# Minibinder design against a metatherian peptidylprolyl isomerase

The target is a peptidylprolyl isomerase from Metatheria.

Target sequence: MGVEIETISPGDGRTFPKKGQTCVVHYTGMLQNGKKFDSSRDRNKPFRFKIGRQEVIKGFEDGTAQMSLGQRAKLTCTPDVAYGATGHPGVIPANATLIFDVELLRSCRSQPDVHKPGPSPPAAGDPASSSLLTWN

Starting binder: DEEEIYDRLYKKFKKQFKKVLGKDFNETEFEMFFNAGFYYGYYEQKQDEEEIAAVFDENVRILEEKKAAQ

Predicted starting complex, target first:
């Protein structure tokens, strides 16, 4: 299991993100030594992504999918579900375990005019490569 | 002036990453990647705009190298 989930504050216990839904979260990303490398809270802008589309690192997606609406949790992502051997050069070292403090603010069906997403979903034919987050 | 630096670098590197990745480019994936590098450079490392850009320039070169090897 590549992601470990520890509840900080409970959610409703019944409303879980479904594949294709847009999740709206706040998160703070930290290295194992506690050093912060990102925070949507500090930017004062919730982060949005579609669950099941490989738009975020695997541990973040898998962990968020197990959270219910309103839950705040600590996700511990081993390198195999984070940035792996490549890391994020200049930011996250190779083979780093990452810790995310995530709060699931909403999950809702995709709506064409509510979010202004980038281009199409990730490519289908080659799941093991071609992702910025998992640079194979 | 953080917002101006963010906007300039985001626009610059969105174009560069999109060029390298082509059909594999996903803006949400790029956004998360960019936000981490910008946040870390600007807030944690106290880097200026040129120093932050250099980190992303190197990331683009690494990505180009990996794509060429495929």
């Amino acid at each position: 299991m590549g992601v470990e989930i520890e509840t900080i504050s409970p959610g409703d216990g019944r409303t879980f993100p479904k594949k294709g839904q847009t999740c709206v979260v706040h998160y703070t990303g930290m290295l194992q030594n506690g050093k912060k490398f990102d925070s949507s809270r500090d930017r004062n802008k919730p982060f949005r992504f579609k669950i099941g589309r490989q738009e975020v690192i695997k541990g973040f997606e898998d962990g968020t999918a197990q959270m219910s609406l309103g839950q705040r949790a600590k996700l511990t992502c081993t390198p195999d579900v984070a940035y792996g051997a490549t890391g994020h050069p200049g930011v996250i070292p190779a083979n780093a375990t990452l810790i995310f403090d995530v709060e699931l603010l909403r999950s809702c069906r995709s709506q064409p005019d509510v979010h202004k997403p980038g281009p199409s979903p990730p490519a289908a034919g080659d799941p093991a490569s071609s992702s910025l987050l998992t640079w194979n | 002036d953080e917002e101006e630096i963010y906007d300039r670098l985001y626009k610059k590197f969105k174009k560069q990453f999109k060029k390298v990745l082509g059909k594999d480019f996903n803006e949400t994936e790029f956004e998360m990647f960019f936000n981490a590098g910008f946040y870390y450079g600007y807030y944690e490392q106290k880097q200026d705009e040129e120093e932050i850009a250099a980190v992303f320039d190197e990331n683009v070169r690494i990505l180009e190298e990996k794509k060429a090897a495929q």

All structures and changes in binding described here are computed, and none has been confirmed by measurement.

## Helix 2 and the turn leading into it

The first step tests M32V against the template, meaning the best binder so far. The verdict is a large predicted loss. M32, on binder helix 2, reaches into a hydrophobic pocket lined by target F47, V56, F60 and F100. With valine, the binder has no reliably modelled position on the target. The short, branched side chain probably leaves the pocket underfilled, and it is also less suited to a helix.

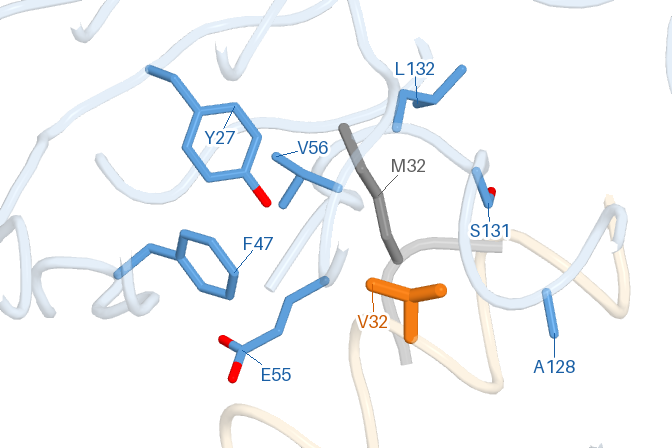
M32V near target F47, E55 and V56, with the old side chain in gray, the new one in orange and target residues in blue. Each close-up shows one of several predicted models, with close polar atoms joined by dashes; the description keeps to bonds found in a majority of the models.

In the F25I variant, the bond with the target is predicted to be much weaker than in the template. F25 lies in the binder loop before helix 2 and has no lasting contact with the target, yet isoleucine leaves the binding arrangement uncertain. Lost contacts cannot explain this. The ring may instead support the binder's own fold.

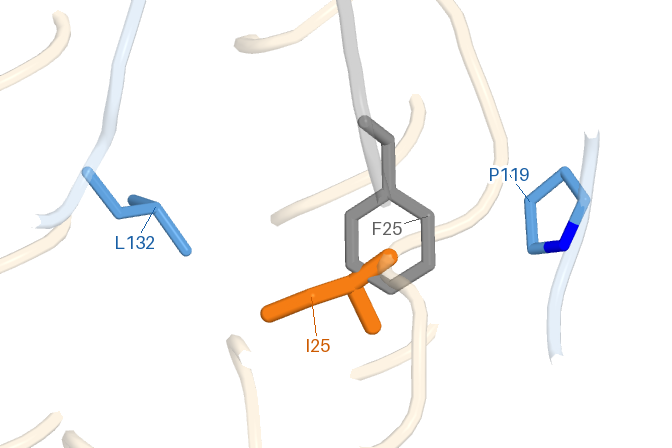
F25I laid onto the template's pose, with target P119 and L132.

For the L21V variant, the interface is predicted to bind better. L21, on binder helix 1, rests against target L132, which the shorter valine only grazes. Elsewhere, binder L63 gains a contact with target W135. A smaller residue may let this end of the target chain settle more favorably against the binder, though the link is indirect. L21V enters the template.

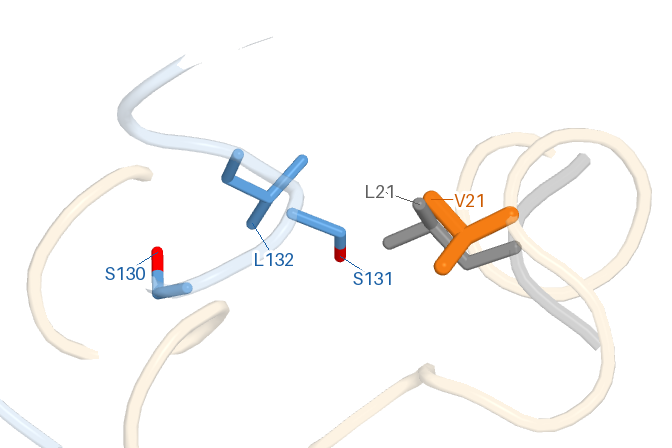
L21V beside target S130, S131 and L132.

The next step tests N26R, and the verdict is a predicted loss. In the template, binder loop residue N26 lies against target E55. Arginine trades that contact for a hydrogen bond to the backbone of target R53. Although its charge would complement E55, no salt bridge appears, perhaps because the side chain is too long for so close a neighbor.

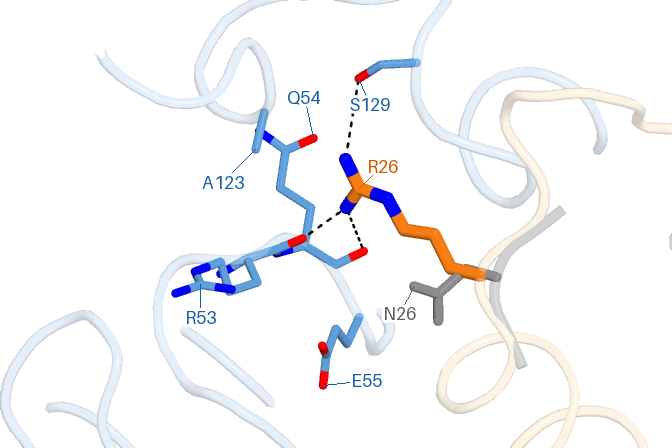
N26R with target R53, Q54 and E55.

With E29P, the bond with the target is expected to be weaker than in the template. E29, early in binder helix 2, touches target E55 and L132 and forms a hydrogen bond to the L132 backbone. Proline keeps only the E55 contact. Its short, nonpolar ring cannot replace the reach or the hydrogen bonding of glutamate, which likely loosens the hold on L132.

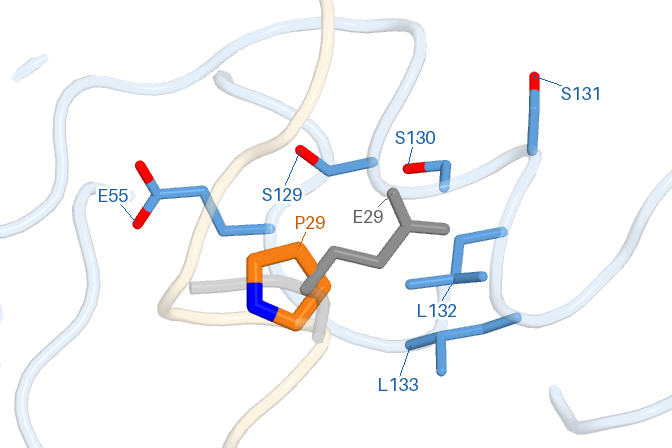
E29P with target E55 and the stretch from S129 to L133.

The F30D variant is predicted to bind far worse. F30, on binder helix 2, makes no persistent target contact in the template, but with aspartate the complex cannot be modelled with confidence. The contacts offer no direct explanation. A charge in place of an aromatic ring may disturb the hydrophobic packing that positions the helix.

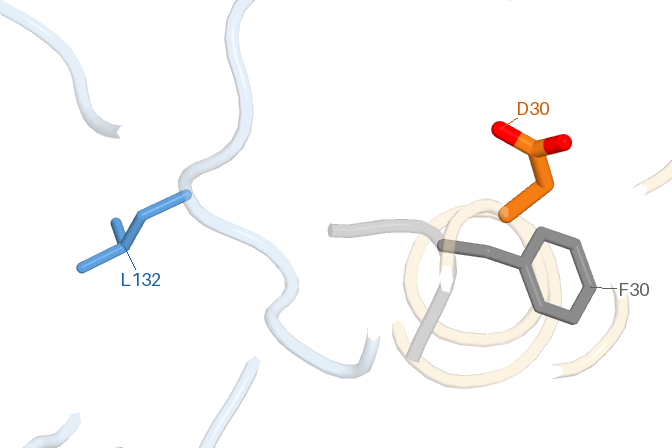
F30D near target L132.

## Helix 1 and the pocket-facing part of helix 2

Testing E2R gives a predicted loss. E2 is at the start of binder helix 1 and has no regular partner on the target, while the new arginine just brushes target R43. Bringing two positive charges together could be unfavorable, as could a positive charge at the N-terminal end of a helix. The faint contact is too little to settle the cause.

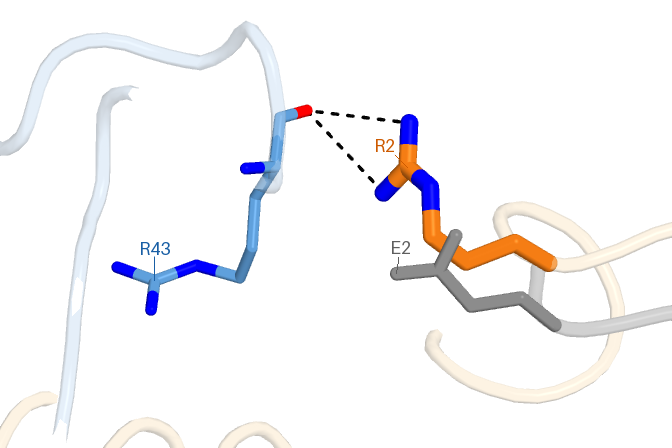
E2R near target R43.

In the F33I variant, the computed bond with the target is far weaker than in the template. F33, on binder helix 2, lies against target H88 and also forms a hydrogen bond to it through the main chain. The isoleucine variant finds no dependable placement. Its backbone could in principle make the same bond, so the likelier cause is the loss of the broad, flat ring beside the histidine.

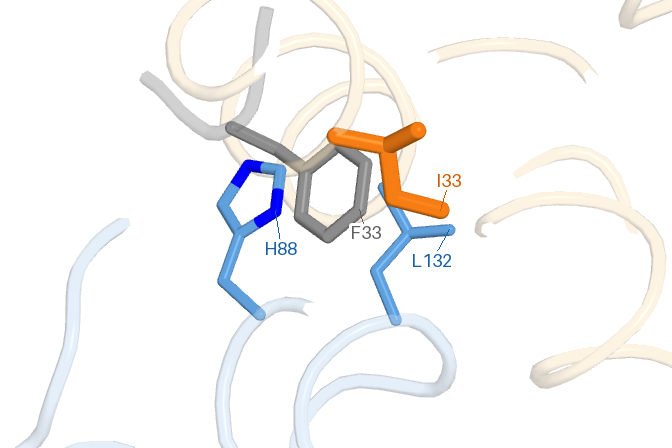
F33I laid onto the template's pose, with target H88 and L132.

For E31F, the interface is predicted to bind much worse. Binder E31, on helix 2, lies against target F47, and with phenylalanine the placement of the binder becomes uncertain. Pairing two aromatic rings is often favorable, but this spot may need a slimmer, flexible side chain that can touch F47 while keeping a polar tip in water.

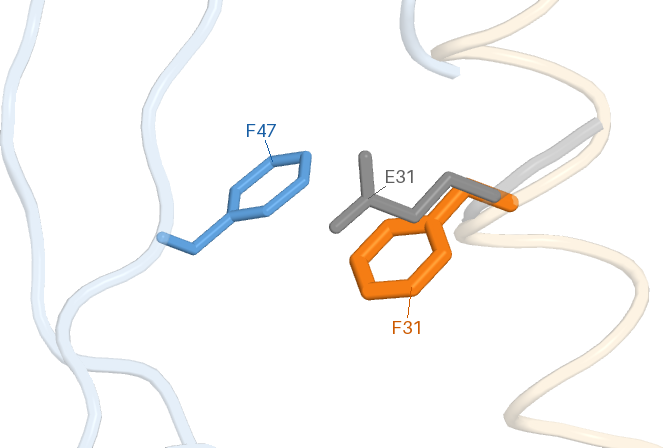
E31F beside target F47.

## Helix 3, the central pocket and its rim

The following step tests I62V. The verdict is a predicted loss. I62, on binder helix 3, sits against P89 in a target loop, whereas valine makes no lasting target contact. Being one carbon shorter, it apparently falls short of the proline ring and gives up a small hydrophobic contact.

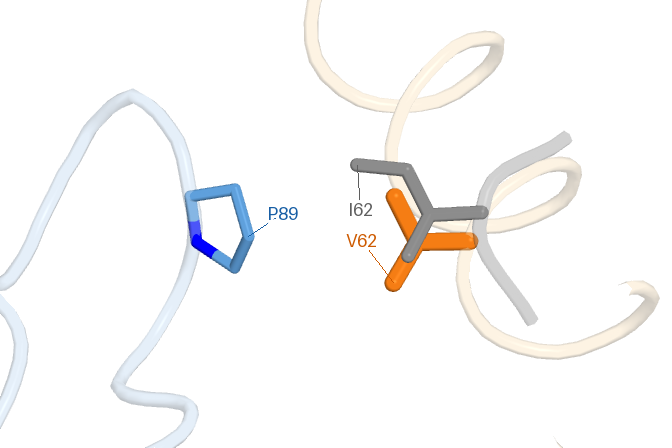
I62V beside target P89.

In the M32Y variant, the bond with the target is predicted to be much weaker than in the template. Binder M32 fills the pocket formed by target F47, V56, F60 and F100, and tyrosine yields no trustworthy model of the complex. Its hydroxyl group may be the difficulty, since burying it among nonpolar side chains is costly without a well-placed hydrogen-bonding partner.

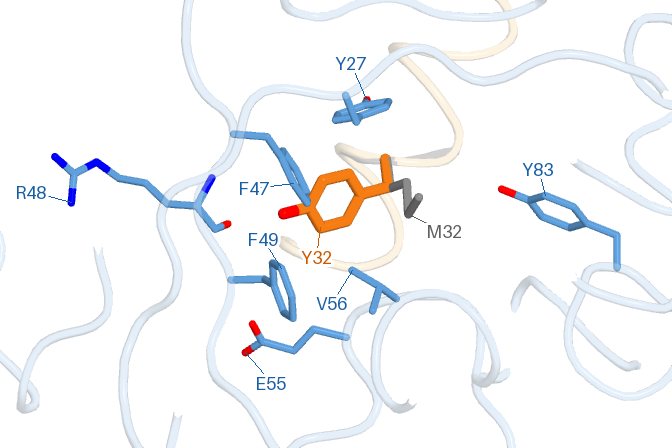
M32Y laid onto the template's pose, with target Y27, F47, F49, V56 and Y83 among the residues drawn.

The L63A variant is expected to bind far worse. L63, on binder helix 3, has rested against target W135 since L21V was adopted, and alanine hardly reaches that residue. A lone methyl group covers little of a tryptophan ring, so the size of the loss suggests that this hydrophobic contact matters.

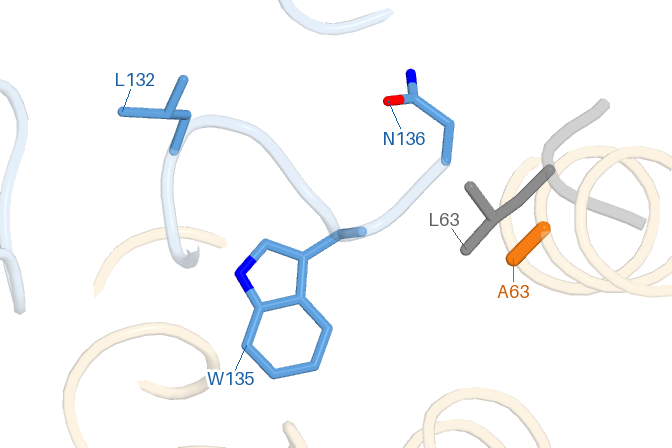
L63A with target L132, W135 and N136.

For F33R, the verdict is a large predicted loss. Binder F33 provides both packing and a main-chain hydrogen bond to target H88, while the arginine variant has no well-defined position on the target. A branched hydrocarbon and a long, charged side chain have now both fared poorly here, which points to a need for a flat, nonpolar ring.

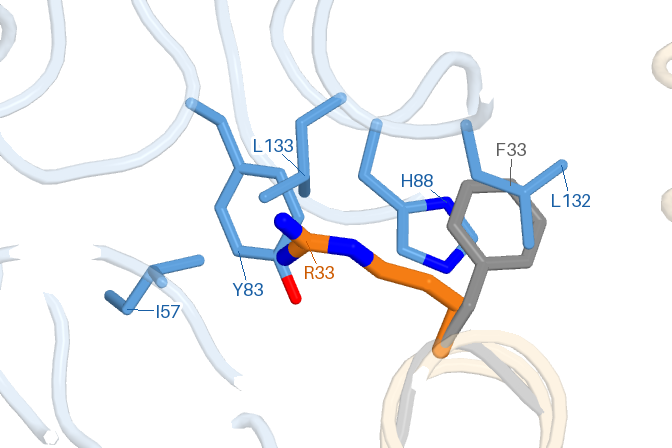
F33R laid onto the template's pose, with target I57, Y83, H88, L132 and L133.

With N26S, the modelled bond with the target is weaker than in the template. Binder N26 lies against target E55, and serine keeps only a marginal contact with it. Taken with N26R, this suggests that length matters at this loop position: serine seems too short, arginine too long, and asparagine well matched to the gap.

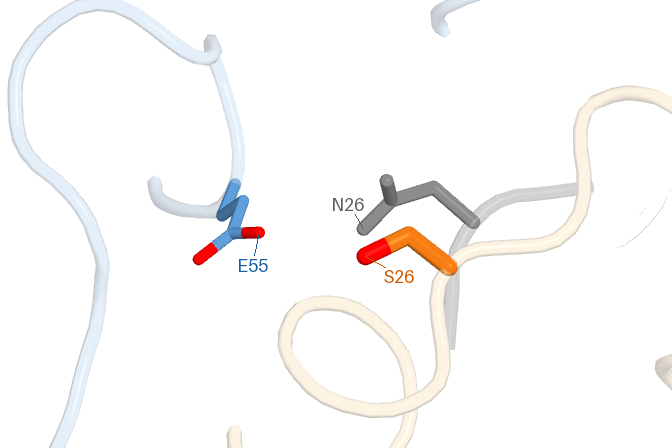
N26S beside target E55.

For the E29D variant, the interface is predicted to bind much worse. Binder E29 touches target E55 and L132 and hydrogen-bonds to the L132 backbone, but aspartate leaves the docking unresolved. The charge is unchanged, so reach is the probable issue. The shorter side chain may miss the backbone while holding its negative charge near target E55, a penalty that neutral proline would have avoided.

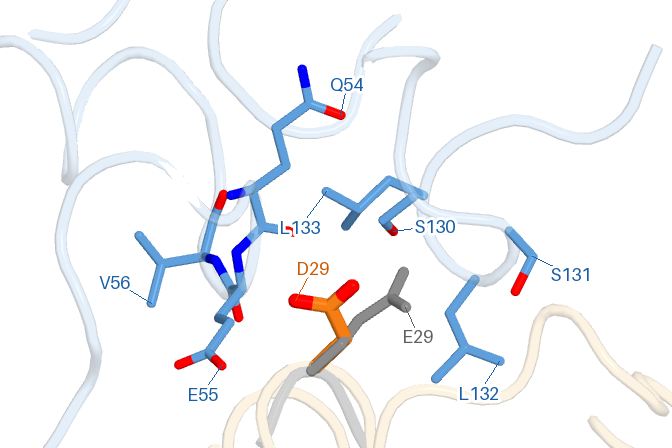
E29D laid onto the template's pose, with target Q54 to V56 and S130 to L133.

The next step tests M32F, and the verdict is a predicted gain. Phenylalanine keeps all of binder M32's contacts, with target F47, V56, F60 and F100, and adds target I57. The ring appears to fill the hydrophobic pocket more completely. Tyrosine differs from it only by a hydroxyl, so the earlier loss with M32Y likely reflects the polarity or extra length of that group. M32F joins L21V in the template.

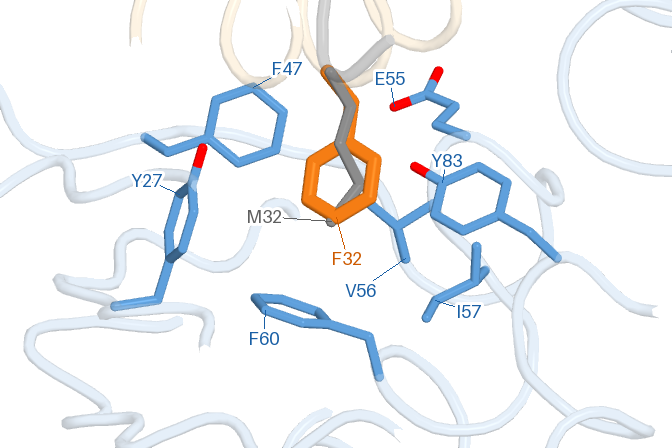
M32F with target Y27, F47, V56, I57, F60 and Y83 among the residues drawn.

## Helix 2 along target F37 to R43

In the N35Y variant, the bond with the target is predicted to be far weaker than in the template. N35, on binder helix 2, touches target R43. Tyrosine keeps that contact and adds target F47, but binder L63 loses its contact with target W135. The bulky ring may shift the binder enough to open the interface elsewhere, outweighing the local addition.

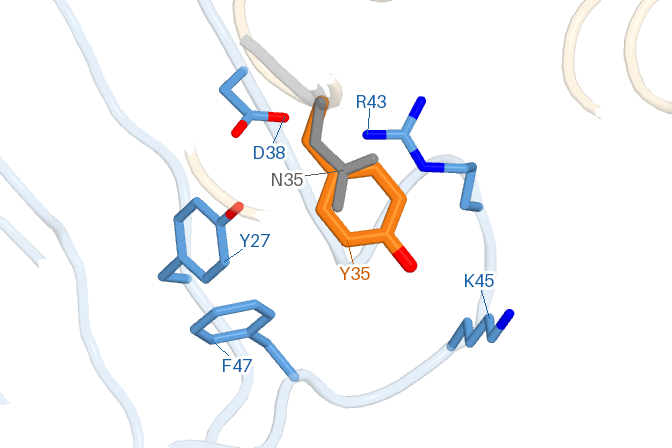
N35Y with target Y27, D38, R43, K45 and F47.

For the Y43R variant, the interface is computed to bind better. Y43, further along binder helix 2, has no sustained target contact. The new arginine lies against target D42 and forms a hydrogen bond to its backbone, and a positive charge generally suits such an acidic neighbor. There are apparent costs: binder E44 comes close to the like-charged D42, and binder T28 loses its contact with target F47. The new interaction seems to outweigh both, and Y43R is carried into the template.

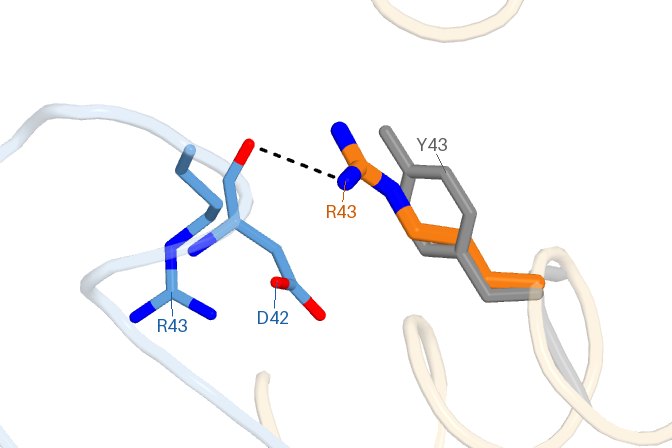
Binder replacement Y43R beside target D42 and target R43.

Testing Y39L gives a large predicted loss. Y39, on binder helix 2, lies against target D38 and R43. Leucine keeps D38 but exchanges R43 for target S39. Elsewhere, binder F32, F33 and A36 gain contacts with target Y27, W135 and D38, respectively, while binder Y40 loses its backbone-to-backbone hydrogen bond with target F37. The tyrosine ring probably suits the flat, charged end of the target arginine and holds the helix where that bond can form. The added contacts do not appear to compensate.

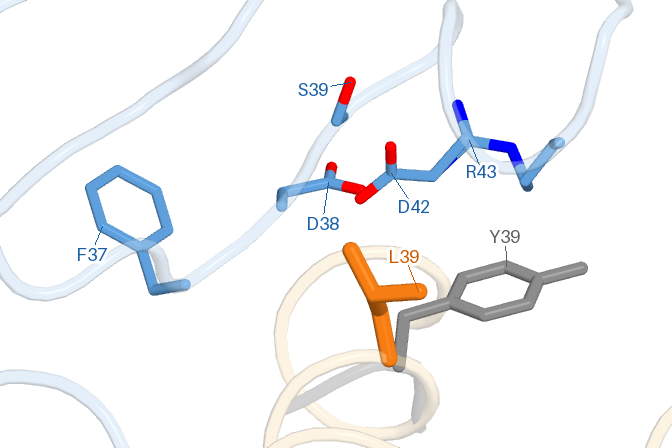
Y39L with target F37, D38, S39, D42 and R43.

## What the target wants from a binder

The best design overall is L21V/M32F/Y43R. It is predicted to bind far better than the starting binder, and its interface is modelled with confidence.

Final binder: DEEEIYDRLYKKFKKQFKKVVGKDFNETEFEFFFNAGFYYGYREQKQDEEEIAAVFDENVRILEEKKAAQ

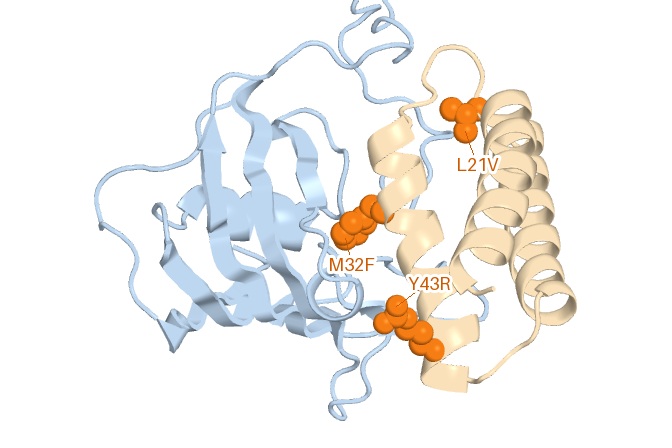
The whole final complex, with the target in pale blue, the binder in pale orange and the side chains that differ from the start as orange spheres.

The predictions favor an interface built around binder helix 2, anchored by a large, fully nonpolar side chain at position 32. Phenylalanine does best in the pocket of target F47, V56, I57, F60 and F100. Binder F33 against target H88 and binder Y39 against target D38 and R43 both appear to need their rings. Binder Y40, which was not varied, adds packing and a backbone hydrogen bond at target F37.

Around the pocket, the predictions favor polar side chains of the right length. On the binder these are asparagine at 26 for target E55, glutamate at 29 for the backbone of target L132 and L133, and arginine at 43 for target D42. On helix 3 they favor isoleucine at 62 for target P89 and leucine at 63 for target W135. At binder position 21, near target L132, the smaller valine is preferred to leucine.

The same predictions argue against valine or tyrosine in the pocket, against aromatic bulk at binder positions 31 and 35, and against shortening binder residues 26, 29, 62 or 63. They also favor keeping binder E2, F25 and F30, whose replacement is predicted to weaken binding even though they had no lasting target contact when tested.